# Shaping a minibinder for an actinomycete phosphoribosyltransferase

The starting design is a helical minibinder of 89 residues that lies across helices and loops near the C-terminus of its target, a phosphoribosyltransferase from Actinomycetes.

Starting binder: TYELFVRVYSRFLRLFAASGGRPNSDELQRAFEAADPDLAREFRAFLDENGYDDYDDFFVSDEAFRLLDALLDEFGGDSDAMYEYLRRR

Target: MPETLAPTIPAPFAARTVERLSVPETSRRERVIHSLDGLEQPVRMADLTSAGQELWKKSNEEMELGPIDYLLGLDAGGIIPTLALAQAAGLPYKIAWKLHLPLEGMVQFSEPHARRTDVYAYGITRGSRVLIVDDEITTGETLANLTQRLRGAGAIPLGAVCLVEDKRHAGRHRLAGLGLPLTSLHSIQADR

Here is the predicted structure of the unmutated complex.
């Protein structure tokens, strides 16, 4: 009797750090890479779907979110996890882009100071309940700045969700000082 | 100022954990002020003296970033160890 072919079993999410070959002096020399970024291998949709479902489940276990109007993902690394999470949660999404356009409801924030890159979210209205999504959190500076700007526009950032938390930095705790919870799918620890 | 930061931040983290990570910073700040009014008064004086408009203005600042990094360095970059220490105080 032949073994029935097992259904496609999603591979576990994985992440690691690599040293970048070319980086501006003031920028971070390390880059987190992961199994959903499509860098080293093609990404199967089953793996993306599974990660989105796991992240959504973990978010609900760790946070009291209440109603969510939309996800807000960050260009570019946040786009993929935003789509996966939106599908798992049945939620609409928006993306904050590095595109300065003449659109209404703009919220502008900056990525880390080393190479200042302005990011823009459009169509932000007062009372919007927003769950923020990114692929990687390190220092939490980008999300801290975004959180302050969303609140300044009258929106309600409910929390942040990411694929990878680099616990060699205190991003989670920086966000907690702002009252912003963080859920991560995977953590990178300091070497022991 | 580092010692003040550590005391304030430890209290915030404990209160945040006790709230179940609720996304309401006004409630967190009020809980902090109710739980430790002397520390809150000291922290408010610090904010005023250094030109910070409110708690969030400080927590997003480069100064708060540097202070948190300095604290993390005392734990060898192990943010879980740092959190456990702060939570237990």
């Amino acid at each position: 009797m032949p073994e029935t072919l097992a259904p496609t079993i999603p591979a576990p999410f994985a992440a690691r750090t690599v040293e970048r070959l070319s980086v501006p002096e003031t920028s971070r020399r390390e880059r987190v890479i992961h199994s959903l970024d499509g860098l080293e291998q093609p990404v199967r949709m089953a793996d993306l779907t599974s990660a989105g479902q796991e992240l959504w489940k973990k978010s609900n276990e760790e946070m009291e979110l209440g109603p969510i109007d939309y996800l807000l993902g960050l260009d570019a690394g946040g786009i993929i996890p935003t789509l996966a999470l939106a599908q798992a949660a049945g939620l609409p999404y928006k993306i904050a882009w590095k595109l300065h356009l003449p659109l209404e409801g703009m919220v502008q924030f900056s990525e880390p100071h080393a190479r200042r890159t302005d990011v823009y979210a459009y169509g932000i209205t007062r009372g919007s309940r927003v769950l923020i999504v990114d692929d990687e959190i390190t220092t939490g500076e980008t999300l801290a700045n975004l959180t302050q700007r969303l609140r300044g526009a009258g929106a309600i950032p409910l929390g942040a969700v990411c694929l990878v938390e680099d616990k060699r930095h205190a991003g989670r705790h920086r966000l907690a000082g702002l009252g912003l919870p963080l859920t991560s799918l995977h953590s990178i620890q300091a070497d022991r | 100022t580092y010692e003040l930061f550590v005391r304030v931040y430890s209290r915030f983290l404990r209160l945040f954990a006790a709230s179940g990570g609720r996304p309401n910073s006004d409630e967190l700040q009020r809980a902090f002020e109710a739980a430790d009014p002397d520390l809150a008064r000291e922290f408010r004086a610090f904010l005023d003296e250094n030109g910070y408009d409110d708690y969030d203005d400080f927590f997003v600042s480069d100064e708060a970033f540097r202070l948190l990094d300095a604290l993390l360095d005392e734990f060898g970059g192990d943010s879980d160890a740092m959190y456990e220490y702060l939570r237990r105080r």

Binder residues Y9, L13, M82 and Y83 surround target H173, while F16, F59 and V60 cover the target's stretch from A176 to P181. Binder R22, D56 and D80 form salt bridges with target E64, R151 and K167, respectively.

Every structure and binding verdict here is computed, not measured. Each variant is built on the template, the best design so far.

## F16W

Problem: Binder F16 rests against target A176, G179, L180 and P181. How does tryptophan fare here?

Solution: Predicted binding is weaker, and no reliable pose emerges. The larger ring may fit this surface poorly, and F16 stays.

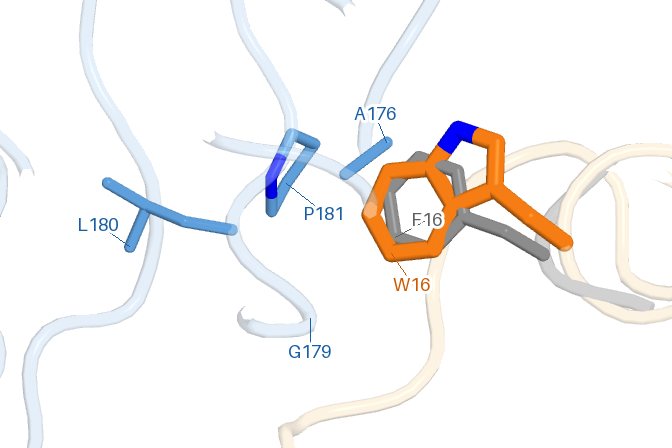
F16W beside target A176, G179, L180 and P181, with the old side chain gray, the new one orange and the target's residues blue. Only one of the repeated predictions is pictured each time, with dashes for its possible hydrogen bonds; the text follows the consensus of the predictions, so the two can differ.

## D56N

Problem: Binder D56 pairs with target R151 and touches L178. What does its neutral counterpart do?

Solution: It is predicted to be beneficial and enters the template. N56 loses the salt bridge but keeps target L178, and binder Y9 gains contact with target G177. An amide may be easier than a charge to bury beside leucine.

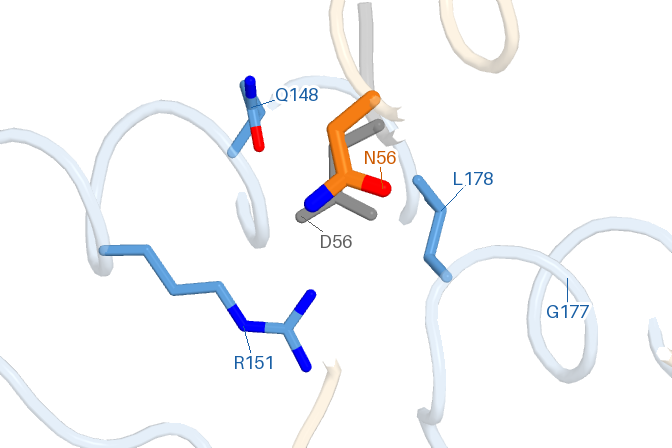
D56N with target Q148, R151, G177 and L178.

## Y9P, F12Q, N56S and F65D

Problem: Binder Y9 hydrogen-bonds to the target backbone at H173 and R174, F12 grazes target G177, N56 meets target L178, and F65 lies against target E141 and R174. What if all four change?

Solution: The calculation strongly disfavors the variant and cannot place it reliably. Proline may disrupt the first helix, though no mutation can be singled out.

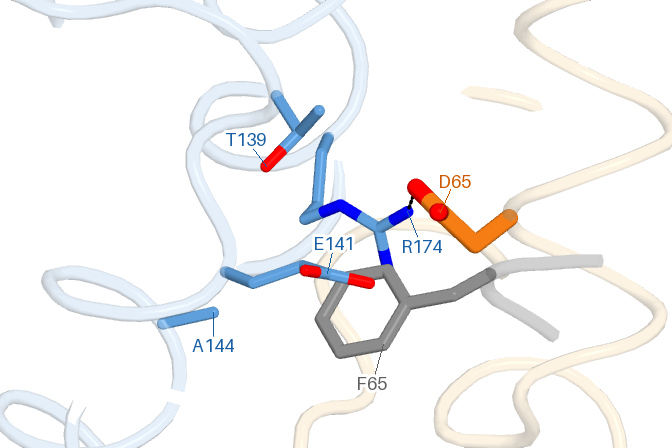
F65D with target T139, E141, A144 and R174.

## L72M

Problem: Binder L72 leans on target H169. Does a longer, more flexible methionine suit the spot?

Solution: It underperforms in silico and is set aside. M72 reaches target A170 as well as H169, so the contacts do not explain the decline.

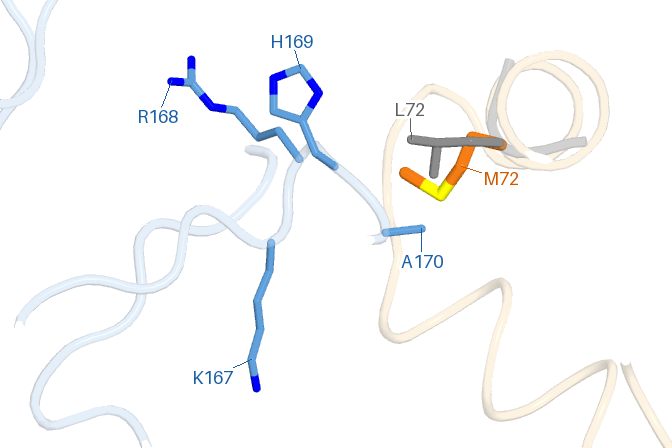
L72M beside target K167 through A170.

## Y9F, G21N, L72M and Y83D

Problem: Binder Y9 and Y83 flank target H173, G21 brushes target P181, and L72 contacts target H169. How do these mutations perform together?

Solution: Predicted binding is stronger, and all four carry forward. F9 keeps target H173 without tyrosine's hydrogen bonds, while D83 gains one to that histidine. N21 remains peripheral, and M72 again reaches target A170. Since L72M alone is disfavored, the benefit probably involves the other mutations.

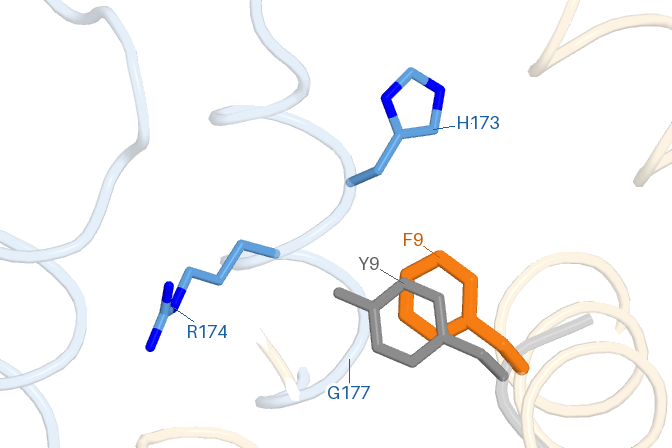
Y9F with target H173, R174 and G177.

## D80G and D83E

Problem: In the binder's last helix, D80 pairs with target K167 and hydrogen-bonds to Q189, while D83 hydrogen-bonds to target H173. What follows from removing one acid and lengthening the other?

Solution: The pair is predicted to be harmful, so both aspartates stay. G80 has no lasting contact, and E83 only skims target H173. Either loss could account for the result.

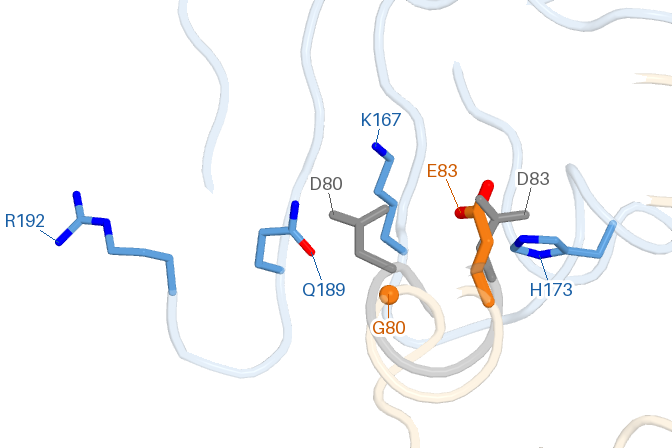
D80G and D83E with target K167, H173, Q189 and R192.

## L13Q

Problem: Binder L13, in the first helix, sits against target H173. How does a polar side chain compare?

Solution: Glutamine is favored by the calculation and joins the template. It keeps the contact and adds a hydrogen bond to the backbone of target H173, which plausibly outweighs binder D83's lost packing there.

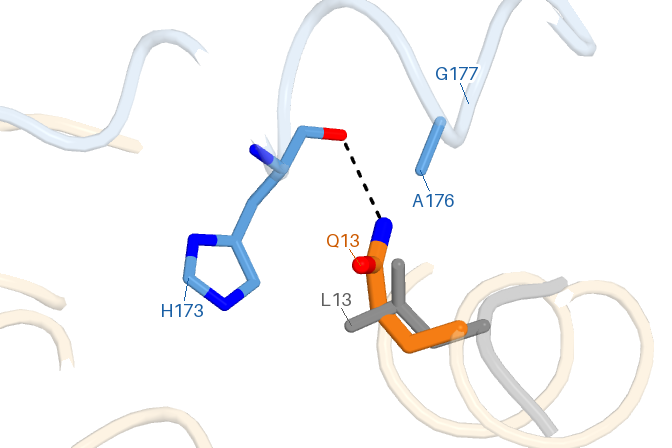
L13Q with target H173, A176 and G177.

## F12Q, P23K, S61Q and D78Y

Problem: Binder F12 contacts target G177, and P23 meets target L158 and P181. Binder S61 grazes target R174, as D78 does target K167 and A190. What does replacing all four do?

Solution: Predicted binding is much weaker, with no dependable pose. Lost nonpolar packing is one possible cause, but the individual effects cannot be separated.

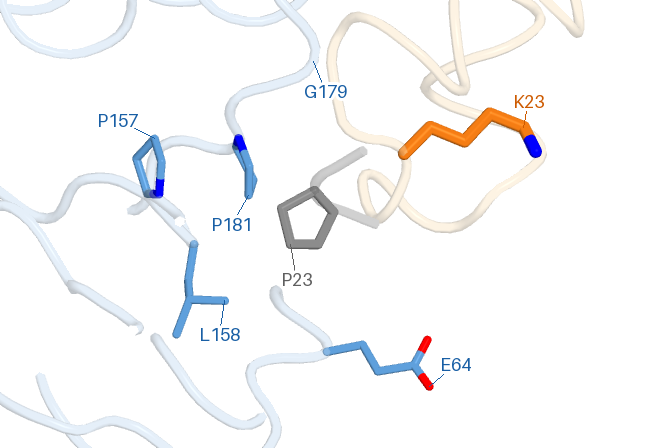
P23K, laid onto the earlier design's pose, with target E64, L158 and P181.

## F9W, S25V and S61N

Problem: Binder F9 touches target H173, S25 brushes target R151, L178 and G179, and S61 skims target R174. What happens when each grows?

Solution: The variant underperforms badly in silico and is dropped. W9 spreads onto target R174 and G177, V25 settles against target R151 and L178, and N61 makes no steady contact. Binder D78 even gains a salt bridge to target R192. The largely expanded contacts leave the result unexplained.

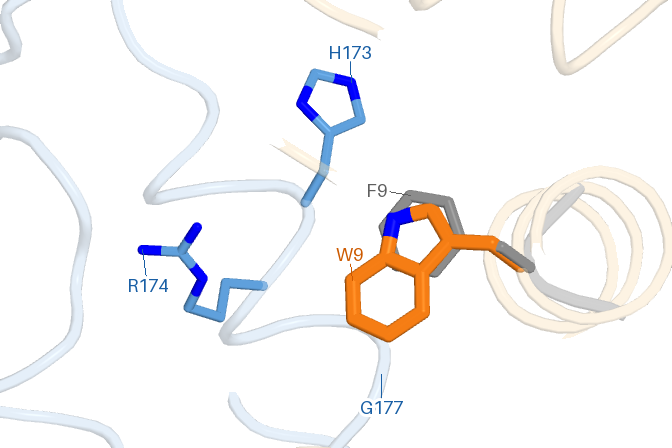
F9W with target H173, R174 and G177.

## F65N

Problem: Binder F65, in the fifth helix, now lies against target T139 and R174. What does a small amide do instead?

Solution: It is predicted to be neutral, and the template keeps F65. N65 hydrogen-bonds to target E141 and R174, perhaps making up for the missing ring.

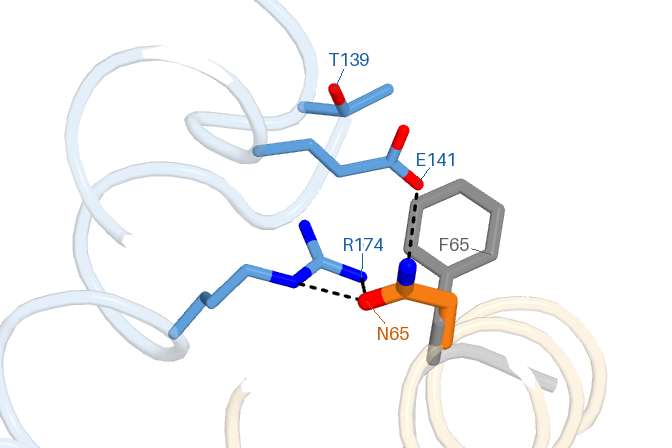
F65N with target T139, E141 and R174.

## N56H

Problem: Binder N56, in the fourth helix, contacts target Q148 and L178. How does histidine compare?

Solution: It is predicted to be strongly deleterious, so N56 remains. H56 touches the same residues, offering no clear explanation, although its rigid ring may fit less comfortably.

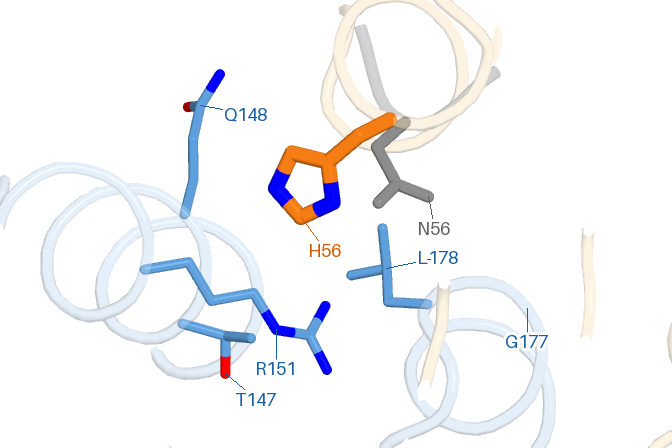
N56H with target Q148, R151 and L178.

## P23A and A64G

Problem: Binder P23 rests in a loop against target L158 and P181, while A64 has no steady target contact. What comes of trimming both?

Solution: The variant outperforms the template in silico and replaces it. A23 just reaches target G179, and G64 grazes target R174. Binder F65 shifts from target T139 to E141 and A144, while S79 loses its backbone-to-backbone hydrogen bond with target K167. The benefit may come from a subtle reseating of the binder.

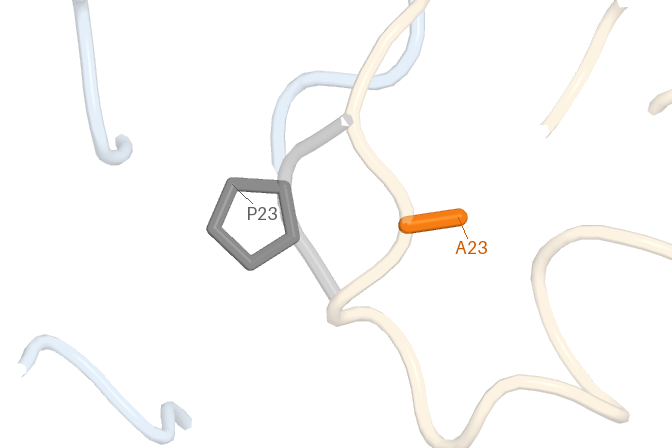
P23A, with the old binder laid onto the new pose and no target residue near enough to draw.

## G64E

Problem: Binder G64 lightly touches target R174. What does an acid do near that arginine?

Solution: Predicted binding is far weaker, no trustworthy pose is found, and glycine stays. The position may lack room, or glutamate may add too much charge to an already acidic binder helix.

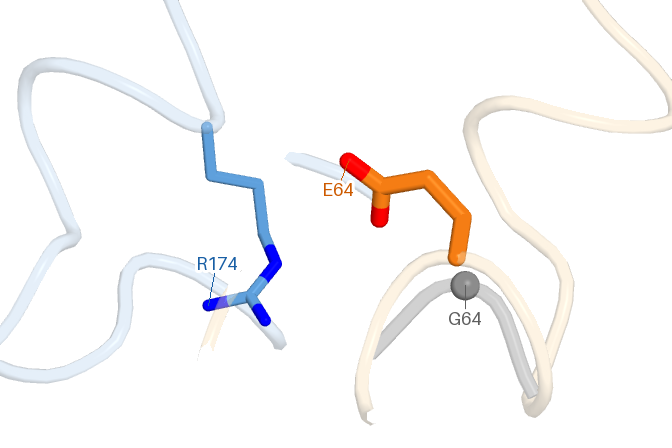
G64E with target R174.

## S25D, A70E and R87M

Problem: Binder S25 skims target R151, L178 and G179, while A70 and R87 have no steady target partners. How does a more negative binder fare?

Solution: The set is predicted to be helpful and becomes the template. D25 forms a salt bridge with target R151, and binder S79 regains its backbone pairing with target K167. E70 and M87 stay off the interface, making D25 the likeliest contributor, though it is not tested alone.

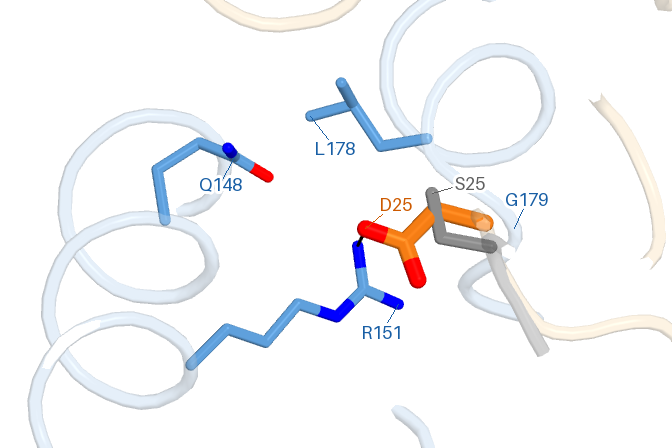
S25D with target Q148, R151, L178 and G179.

## A81W

Problem: Binder A81 neighbors interface residues in the last helix but has no steady target contact itself. What does tryptophan bring?

Solution: It is heavily disfavored by the calculation, with no reliable pose, and is discarded. Its bulk may disturb the packing of that helix.

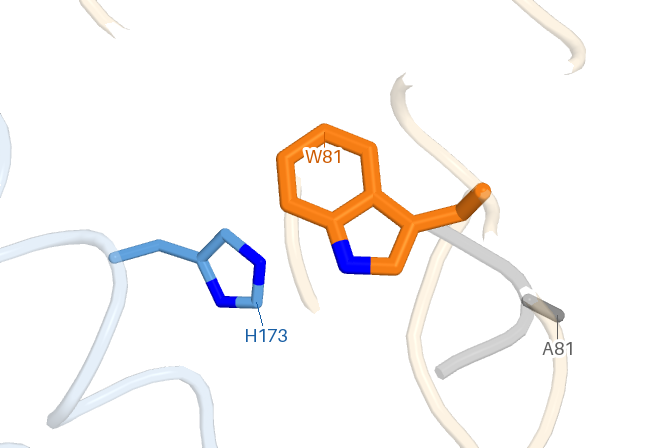
A81W, laid onto the earlier design's pose, with target H173.

## F65I

Problem: Binder F65 now touches target P112, E141, A144 and R174. How does a branched aliphatic side chain compare?

Solution: The swap is predicted to be harmless but brings no gain, so F65 stays. I65 retains only target E141, suggesting again that the ring is dispensable.

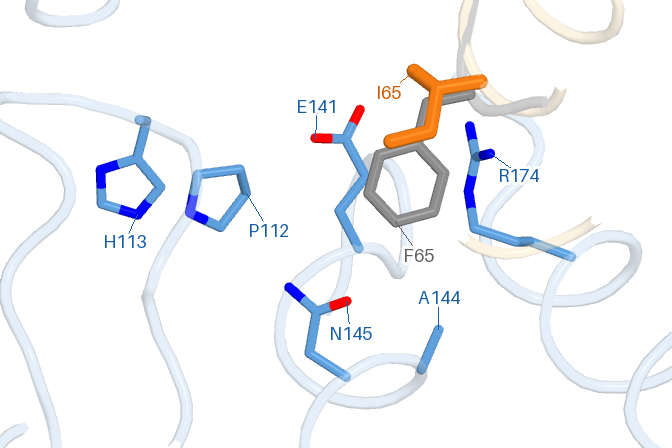
F65I with target P112, E141, A144 and R174.

## F12H, Q13L, L68M and D78L

Problem: Binder F12 brushes target G177, Q13 hydrogen-bonds to target H173, L68 covers target A170 and R174, and D78 meets target A190. What is the combined effect of these mutations?

Solution: The variant underperforms by a wide margin in silico and has no convincing pose. Leucine cannot make Q13's hydrogen bond, which may contribute, but the other mutations could matter as much.

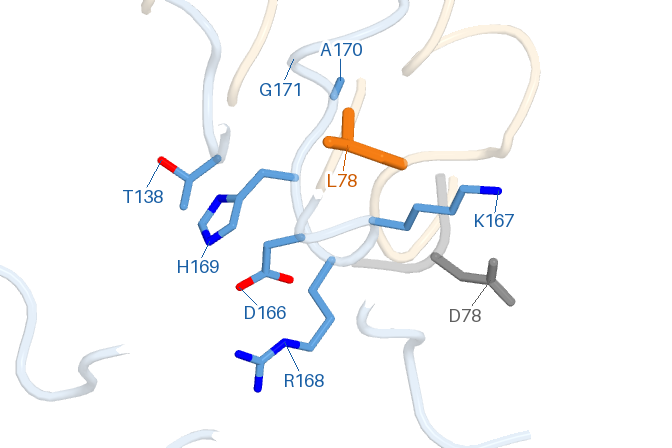
D78L, laid onto the earlier design's pose, with target T138 and D166 through G171.

## The final design

The best design overall carries Y9F, L13Q, G21N, P23A, S25D, D56N, A64G, A70E, L72M, Y83D and R87M. Its interface is modelled with confidence, and its predicted binding is much stronger than the starting design's.

Final binder: TYELFVRVFSRFQRLFAASGNRANDDELQRAFEAADPDLAREFRAFLDENGYDDYNDFFVSDEGFRLLDELMDEFGGDSDAMDEYLMRR

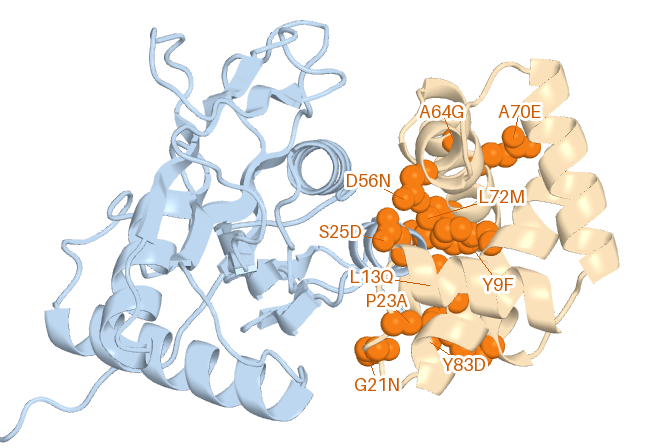
The final complex, with the target pale blue, the binder pale orange and side chains that differ from the start as orange spheres.

## What this target wants

The predictions favor a mixed collar around target H173: nonpolar packing from binder F9 and M82, and hydrogen bonds from Q13 and D83. Alongside it, binder F16, F59 and V60 give hydrophobic cover to the target's A176 to P181 stretch, and asparagine at binder position 56 suits target L178 better than aspartate or histidine. At the edges, the favored design pairs binder R22, D25 and D80 with target E64, R151 and K167. Binder position 65 is permissive, accepting phenylalanine, isoleucine or asparagine.

The calculations argue against tryptophan at binder positions 16 and 81, glutamate at 64, and D80G combined with D83E. Every variant replacing binder F12 also fares poorly, though always alongside other mutations. Added contacts alone are a poor guide to predicted binding here, and side chains matched in size and polarity to their patch appear to matter more.